Designing an antibody Fv against mouse alpha-2-HS-glycoprotein

The starting design was an antibody Fv set against a strand surface and neighbouring loops of a cystatin fetuin-A-type domain from mouse alpha-2-HS-glycoprotein. All structures and outcomes described here were computed, not measured in an assay.

Target: KLCPRCPLLTPFNDTNVVHTVNTALAAFNTQNNGTYFKLVEISRAQNVPLPVSTLVEFVIAATDCTAKEVTDPAKCNLLAEKQHGFCKANLMHNLGGEEVSVACKLF

Starting design: VH: QVQLVQSGAEVKKPGASVKVSCKGSGYTFTDLNMHWVRQAPGQRLEWIGEINPDWGFTKYNQKFKGRVTLTVDISASTAYMELSSLRSEDTAVYYCARINYDGALDIWGQGTLVTVSS VL: DVVMTQSPLSLPVTPGEPASISCRSSQSLLYKDGYNILNWYLQKPGQSPQLLIYGASNRFSGVPDRFSGSGSGTDFTLKISRVEAEDVGVYYCMQSLQFPYTFGQGTKVEIK

Co-folded model of the target and the binder:
């Protein structure tokens, strides 16, 4: 009420949060020439009213698929001793559409 | 009292780089994005870019993309702007300014004159 | 880029008289809930810009009530009801709705 345009801590099931995570992960997998990664969990999410954007932190893990060969992500299984990644992403909205930035560190 | 204090004037030759600092005090440094704006002699203000000190994301004016890098040192409450491959046209006063949640640059640094000359 | 156009570019004024500065944007600056993301700054001689008006019509803290802003969408006006000697300098409008953020050319207000 006191701050109509303040950033808001956002539930992880928020439509913008889920969309942002999916968009960012797809972008990461497209850029990555190796293992296909799946979402493990979202750890931080924030909707920013001005400029309109959604910020997320999330954990990913390696699967038995490769990014170039995946045809059905639902059939990719997490590896037993899987490599993890920690990702930050920013999805911004402008008149020309959406712009996603994603950065992940793998372990 | 909210304050942004910038590093001192610089004289550079074409082709060099410059790094200007901007120390914030009187507010929680990670709450608000830091912006950089320049003003060449007799010219309008020109937006360079922004950095989110909490999340680390940057956005650059395309005019400067590839030559400008914005960074922060959170522990020192200090933002930095580095501009590379300097040209005489880069002679200007460079300002840092924080943006508030209403979309206004409400507090500005004192400015840093960068002079690029042969 | 959103182009910001100010008029006049030079405005000599007599102390005590009103002054009016126009700013036009090439695209609407109207955001949700009727909020226009249009800001006015004054740069006094030898100083950094200082915020006067945000959201087209809201005075920033400490700004005298002789300053007022109006307008919506693409057409905006800054008015000074009674110009004082301390009001000289260059006035800029700025939009912060879309990247890159852009400023008007500036209006130089001076005492004649």
């Amino acid at each position: 009420k006191l701050c109509p345009r303040c950033p808001l801590l956002t539930p992880f099931n928020d439509t913008n949060v889920v969309h942002t995570v999916n968009t960012a992960l797809a972008a990461f997998n497209t850029q990555n020439n190796g293992t296909y990664f799946k979402l493990v969990e979202i750890s931080r999410a924030q909707n920013v009213p001005l400029p309109v954007s959604t910020l997320v932190e999330f954990v990913i893990a390696a699967t038995d698929c490769t990014a170039k060969e995946v045809t059905d992500p639902a059939k990719c299984n997490l590896l037993a001793e899987k490599q993890h990644g920690f990702c930050k992403a920013n999805l911004m909205h402008n008149l020309g559409g959406e712009e996603v930035s994603v950065a992940c560190k793998l372990f | 009292q909210v304050q942004l204090v910038q590093s001192g004037a610089e004289v550079k030759k074409p082709g060099a780089s410059v790094k200007v600092s901007c120390k914030g005090s009187g507010y929680t440094f990670t709450d608000l994005n830091m912006h950089w704006v320049r003003q060449a002699p007799g010219q309008r203000l020109e937006w360079i870019g922004e950095i989110n000190p909490d999340w680390g994301f940057t956005k650059y004016n395309q005019k400067f993309k590839g030559r400008v890098t914005l960074t922060v040192d959170i522990s020192a409450s200090t933002a930095y702007m580095e501009l590379s491959s300097l040209r005489s046209e880069d002679t200007a006063v460079y300002y840092c300014a924080r943006i508030n949640y209403d979309g206004a640059l409400d507090i500005w640094g004192q400015g840093t004159l960068v002079t690029v000359s042969s | 880029d959103v182009v910001m156009t100010q008029s006049p570019l030079s405005l000599p004024v007599t102390p005590g008289e009103p002054a009016s500065i126009s700013c036009r944007s090439s695209q609407s600056l109207l955001y949700k809930d009727g909020y226009n993301i249009l800001n006015w700054y004054l740069q006094k001689p030898g100083q950094s810009p200082q915020l006067l008006i945000y959201g087209a019509s809201n005075r920033f803290s400490g700004v005298p009530d002789r300053f007022s802003g109006s307008g919506s969408g693409t057409d905006f006006t800054l008015k000074i009801s009674r110009v004082e000697a301390e009001d000289v300098g260059v006035y800029y409008c700025m939009q912060s709705l879309q990247f890159p953020y852009t400023f008007g050319q500036g209006t130089k207000v001076e005492i004649k």

Binder residues carry the prefix H: for the heavy chain or L: for the light chain, and residues without a prefix belong to the target. Numbering runs sequentially along each chain and follows no antibody scheme.

CDR-H2 covered the strands. H:W55 lay across R44, Q46, L55, V56 and E57 and hydrogen-bonded to Q46, while H:F57 rested on L55, K88, A89, N90 and S101. Salt bridges joined H:D54 to R44 and H:K59 to E99. In CDR-H3, H:Y101 met C3, C6 and P7 of the target's N-terminal loop, and H:D102 paired with R5. In the light chain, L:Y31 hydrogen-bonded to the P49 backbone and touched V52. L:Y35 met R5, L:I37 met L50, L:Q98 met L95, and L:F99 lay against P51 and M92. Each candidate was made from the best design so far, the incumbent, and compared with it.

Candidate 1. L:S96D + L:L97I moved predicted binding upward. Neither CDR-L3 position had held a steady contact. L:D96 now formed a salt bridge and a backbone hydrogen bond with R5, while L:I97 only grazed L50. R5 gave up its pairing with H:D102 but gained packing from H:I99 and a main-chain hydrogen bond with H:Y101. L:Y31 lost its P49 bond and V52 contact and reached P4. The new carboxylate plausibly anchored the arginine between the two CDR3 loops, although neither mutation was tested alone. This candidate became the incumbent.

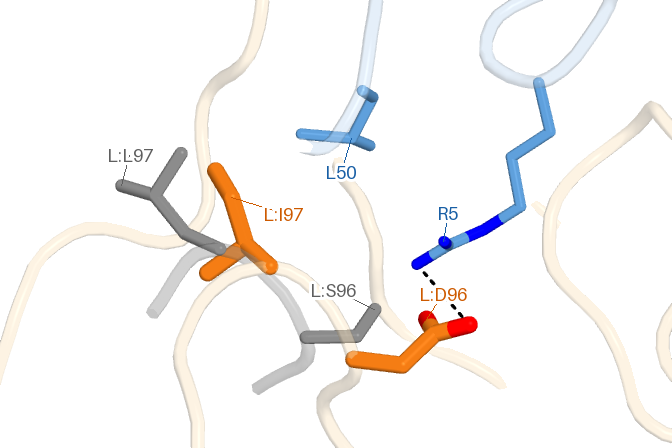
L:S96D + L:L97I beside R5 and L50, with old side chains in gray, new ones in orange and target residues in blue. In every panel, a dashed line is a polar contact in that particular model; the discussion ignores those that don't recur across predictions.

Candidate 2. With H:N33P + H:I99L, the binder was predicted to bind slightly worse. H:P33, like the asparagine before it in CDR-H1, had no steady contact, and H:L99 in CDR-H3 met R5 as isoleucine had. Contacts were gained elsewhere, including a salt bridge from H:D102 to K1, so the interface did not explain the decline. The incumbent stayed.

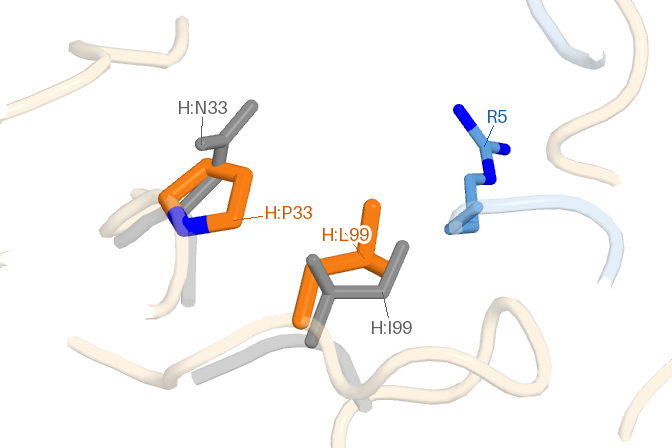
H:N33P + H:I99L, shown with R5.

Candidate 3. In the model, H:F29D + H:N33E + L:F99N left the binder worse at binding the target. In CDR-H1, H:D29 remained out of contact and H:E33 gained a salt bridge to R5. L:N99, however, lost the phenylalanine's hold on P51 and M92. The pose shifted, and H:W55 lost its hydrogen bond to Q46. A small amide probably suited the nonpolar patch poorly, though the two new acids may also have contributed. The mutations were dropped.

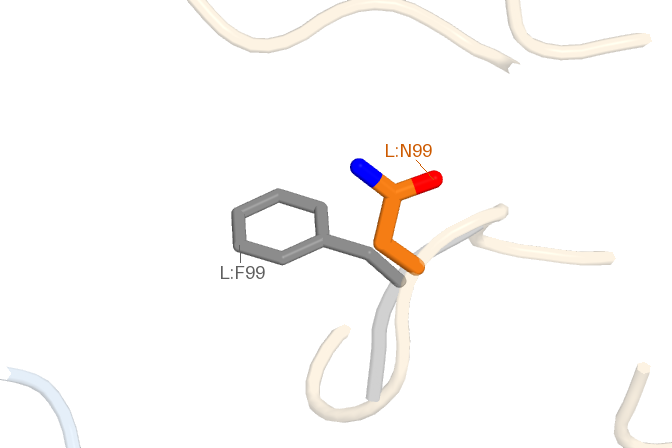
L:F99N, with the old binder laid onto the new pose and no target residue near enough to draw.

Candidate 4. L:Y31W appeared slightly beneficial to predicted binding. The CDR-L1 tyrosine had rested on P4 and L50, and tryptophan kept both while adding P49. Its broader ring presumably spanned the nonpolar side chains of the two target loops a little better. The mutation was carried forward.

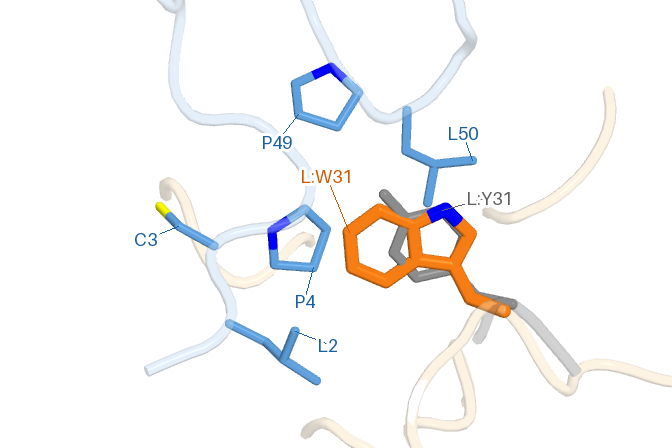
L:Y31W among L2, C3, P4, P49 and L50.

Candidate 5. H:D54R + L:W31Y sent predicted binding sharply downward. The salt bridge to R44 gave way to two positive charges close together. Although H:R54 made a backbone hydrogen bond with K88, its neighbour H:W55 lost contact with R44 and Q46. L:Y31 gave up P49 and touched L2. Since exchanging tyrosine and tryptophan had mattered only slightly on its own, charge reversal was the likely main cause. The incumbent was retained.

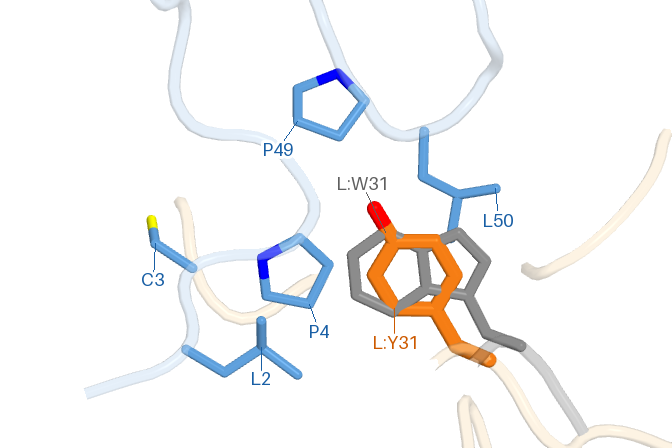
L:W31Y, shown with L2, C3, P4, P49 and L50.

Candidate 6. With H:I99L + H:L105F + L:F99Y, the binder was expected to bind slightly better. H:L99 still lay against R5, H:F105 in CDR-H3 had no steady target contact, just as the leucine had none, and L:Y99 kept an aromatic ring on P51 and M92. These unchanged contacts neither explained the gain nor singled out a mutation. All three entered the incumbent.

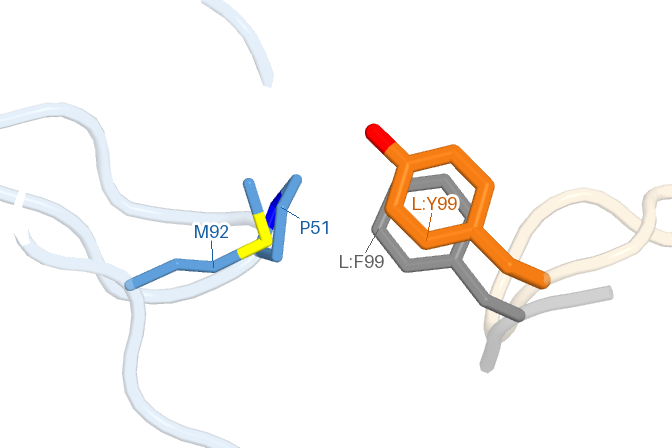
L:F99Y beside P51 and M92.

Candidate 7. As modelled, H:N52W + H:Y101L + L:Y101W left the Fv a poorer binder. H:W52 made a new CDR-H2 contact with L55. H:L101 kept the main-chain bond to R5 but packed against R5 in place of P7. In CDR-L3, L:Y101 had hydrogen-bonded to R5, whereas tryptophan only brushed it. Losing that hydroxyl may have mattered, as may disturbance of CDR-H2, where H:W55 lost its Q46 bond and H:F57 left S101. Nothing was carried forward.

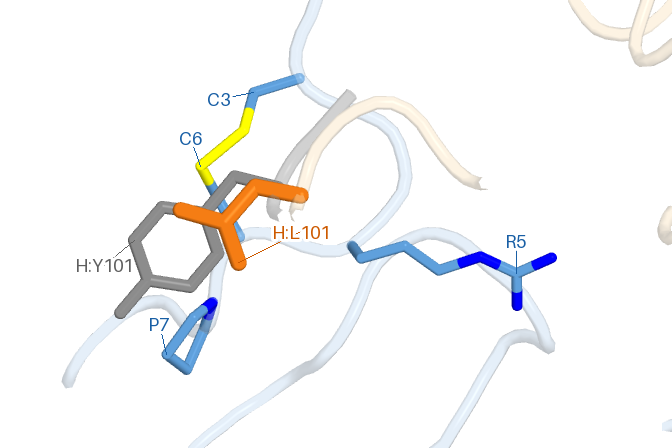
H:Y101L against C3, R5, C6 and P7.

Candidate 8. H:D102Y + L:W31Y + L:D33N appeared detrimental to computed binding. H:D102 had only skimmed L2 and P4, and its replacement settled against C3. In CDR-L1, L:N33 kept the aspartate's contact with L2, but L:Y31 lacked P49 and L:Y35 lost L2. Removing two acids near a loop bearing K1 and R5 may have weakened electrostatic attraction, but the effects could not be separated. The incumbent stood.

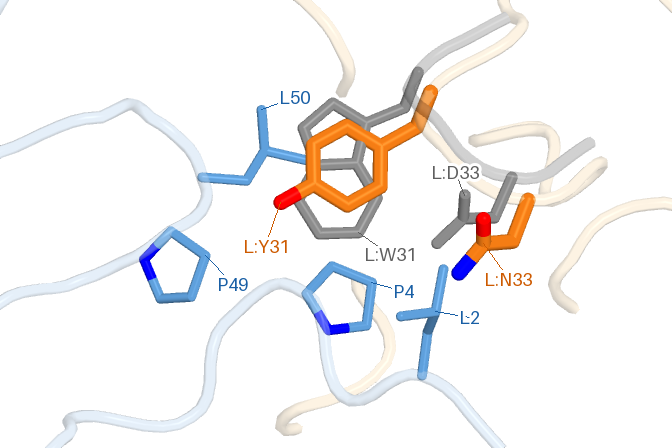
L:W31Y + L:D33N, shown with L2, P4, P49 and L50.

Candidate 9. L:W31F + L:N58Y moved predicted binding in no clear direction. Phenylalanine retained P4, P49 and L50, although both it and L:D33 lost touch with L2. The CDR-L2 position made no steady contact before or after. A smaller aromatic ring therefore seemed adequate on this patch, and the incumbent was unchanged.

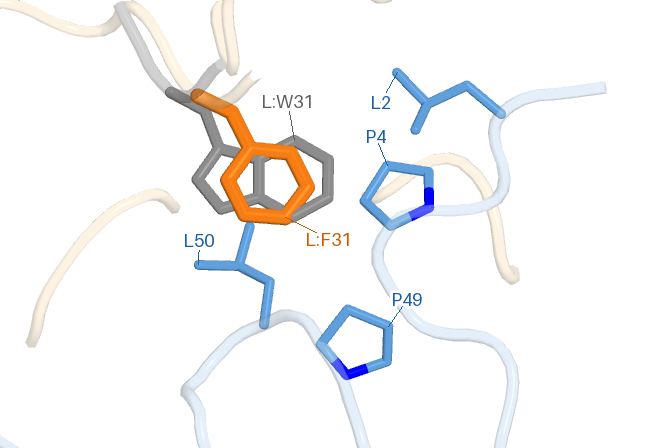
L:W31F beside L2, P4, P49 and L50.

Candidate 10. With L:W31Y alone, the binder was predicted to bind about equally well. Tyrosine held P4 and L50 while giving up L2 and P49. The slight advantage of tryptophan in candidate 4 was not evident in this background, suggesting that its extra reach was worth little. The incumbent kept L:W31.

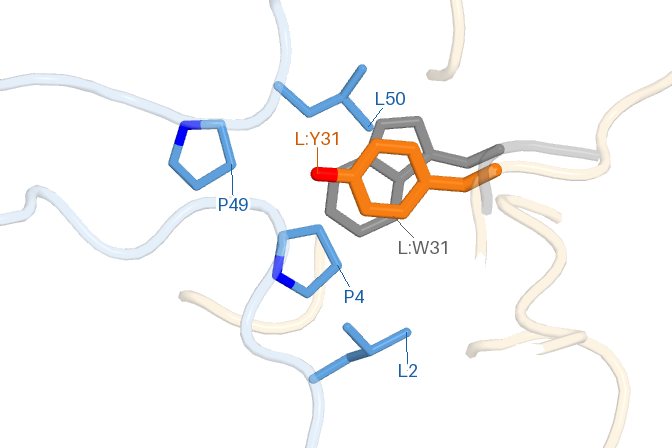
L:W31Y beside L2, P4, P49 and L50.

Candidate 11. In the model, H:Y101K + H:G103T left the binder no better or worse at binding. Lysine preserved the main-chain bond to R5 and lay along R5, C6 and P7, while H:D102 picked up the contact with C3. H:T103 lost the glycine's faint touch on R5. A backbone bond needs no particular side chain, and lysine's methylene groups probably replaced some of the ring's packing. Neither mutation was adopted.

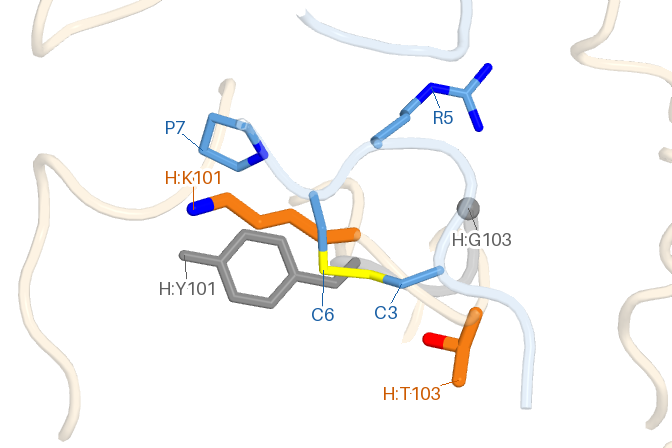
H:Y101K + H:G103T, shown with C3, R5, C6 and P7.

Candidate 12. H:Y101S + L:W31V + L:Y101D appeared severely detrimental to predicted binding. The binder could not be placed reliably on the target, so no new contacts could be read. All three original aromatics had engaged the N-terminal loop, and shrinking them together plausibly removed too much of its support. The incumbent remained.

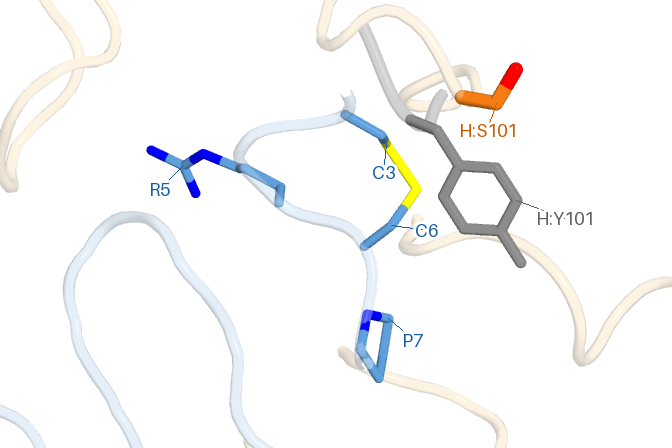
H:Y101S, drawn with C3, R5, C6 and P7.

Candidate 13. L:W31L + L:N58D + L:Y101T drove modelled binding steeply downward. Leucine kept only L50 of the tryptophan's partners, and threonine lost the tyrosine's hydrogen bond to R5. L:D58 gained a salt bridge to K1, which L:Y54 also engaged. These additions at the end of the target chain apparently could not make up for the two lost aromatics. The candidate was set aside.

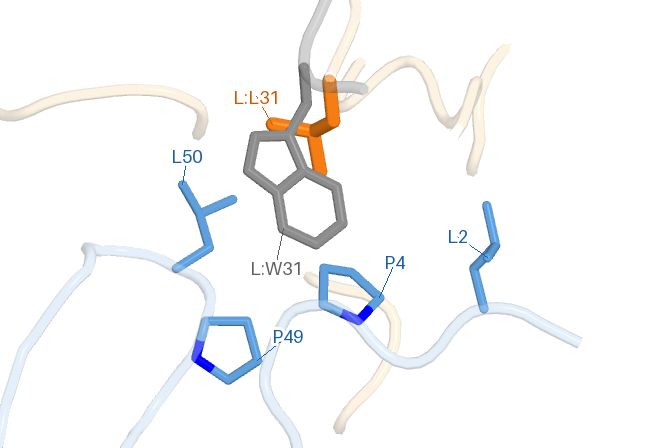
L:W31L among L2, P4, P49 and L50.

Candidate 14. With H:N100T + L:W31Y + L:Y99F, the binder was expected to bind about as well as before. H:T100 in CDR-H3 grazed R5 as asparagine had, L:Y31 retained L2, P4 and L50 but not P49, and L:F99 still covered P51 and M92. Exchanges among aromatics seemed well tolerated, and the L:Y99 hydroxyl looked dispensable. The incumbent was kept.

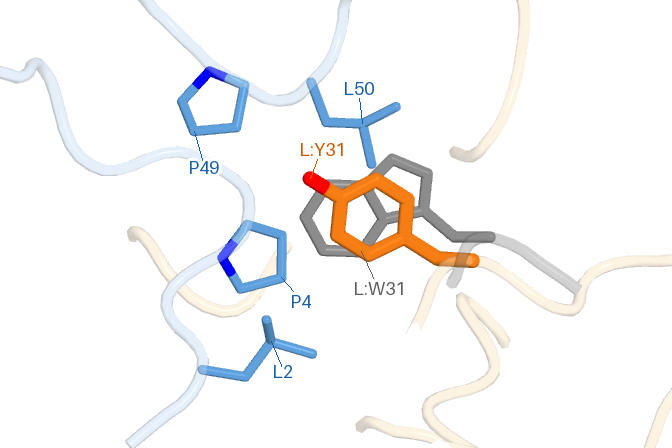
L:W31Y, drawn with L2, P4, P49 and L50.

Candidate 15. As modelled, H:W55Q + L:Y35H + L:Y99V left the binder far worse at binding. Glutamine hydrogen-bonded to Q46 and E57 and made a backbone bond with K88, but the tryptophan's broad packing was gone. L:H35 in CDR-L1 lost L2 and P4, and L:V99 held M92 without P51. The pose shifted, and H:D54 parted from R44. The new polar bonds seemed a poor substitute for aromatic surface, though no single mutation could be blamed. None was retained.

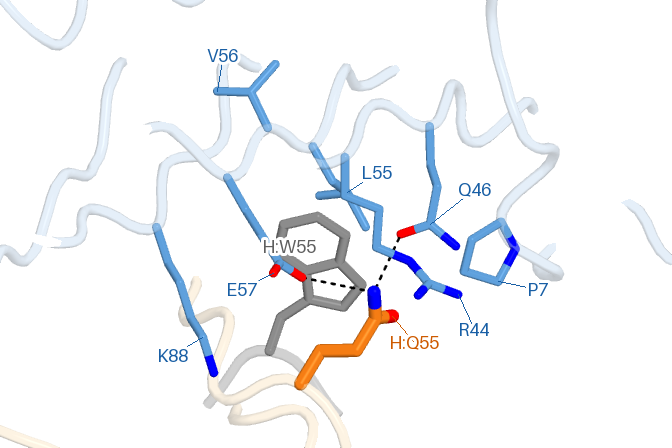
H:W55Q, shown with P7, R44, Q46, L55, V56, E57 and K88.

Candidate 16. H:T30K + H:F105L + L:D33E appeared inconsequential for predicted binding. Neither heavy-chain position, in CDR-H1 or CDR-H3, held a steady target contact before or after. L:E33 preserved both the negative charge and the contact with L2. A new salt bridge from H:D102 to K1 brought no evident net gain, and the incumbent stayed.

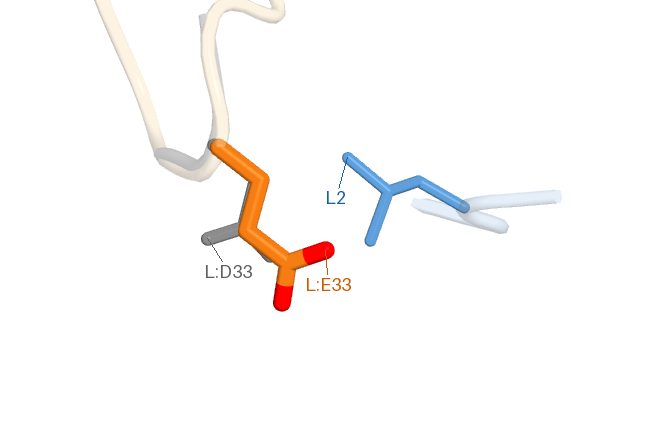
L:D33E beside L2.

The best design overall was candidate 6, which carried H:I99L + H:L105F + L:Y31W + L:S96D + L:L97I + L:F99Y. It was predicted to bind far better than the starting design, and its interface was modelled with confidence.

Final design: VH: QVQLVQSGAEVKKPGASVKVSCKGSGYTFTDLNMHWVRQAPGQRLEWIGEINPDWGFTKYNQKFKGRVTLTVDISASTAYMELSSLRSEDTAVYYCARLNYDGAFDIWGQGTLVTVSS VL: DVVMTQSPLSLPVTPGEPASISCRSSQSLLWKDGYNILNWYLQKPGQSPQLLIYGASNRFSGVPDRFSGSGSGTDFTLKISRVEAEDVGVYYCMQDIQYPYTFGQGTKVEIK

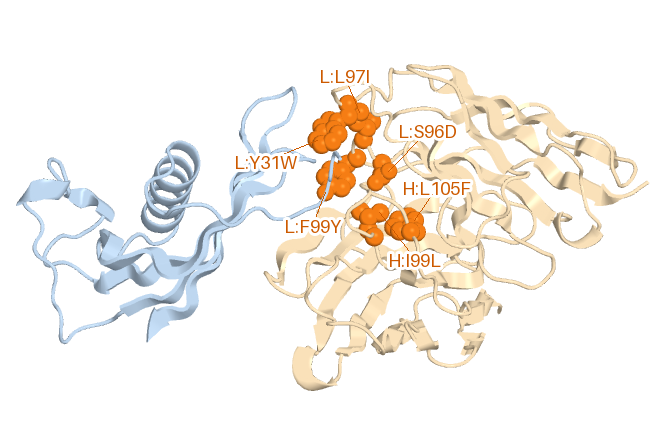
The final complex, with the target in pale blue, the binder in pale orange and side chains that differ from the start as orange spheres.

On the target's strands, the predictions favored broad aromatics at H:W55 and H:F57, flanked by an acid at H:D54 for R44 and a base at H:K59 for E99. H:F57 and H:K59 were never mutated, so their case rested on contacts alone. Around R5, the favored arrangement combined an acid at L:D96, the hydrogen bond from L:Y101, aliphatic packing from H:L99 and the backbone of H:Y101, where lysine was also tolerated. The proline-rich patches suited rings: tryptophan, tyrosine or phenylalanine at L:31 against P4 and L50, and tyrosine or phenylalanine at L:99 against P51 and M92.

Largely on the evidence of combined mutations, the predictions disfavored a positive charge beside R44, replacement of L:Y101, and small or nonaromatic side chains at H:55, L:31 and L:99. They favored preserving this aromatic packing over trading it for extra salt bridges or hydrogen bonds.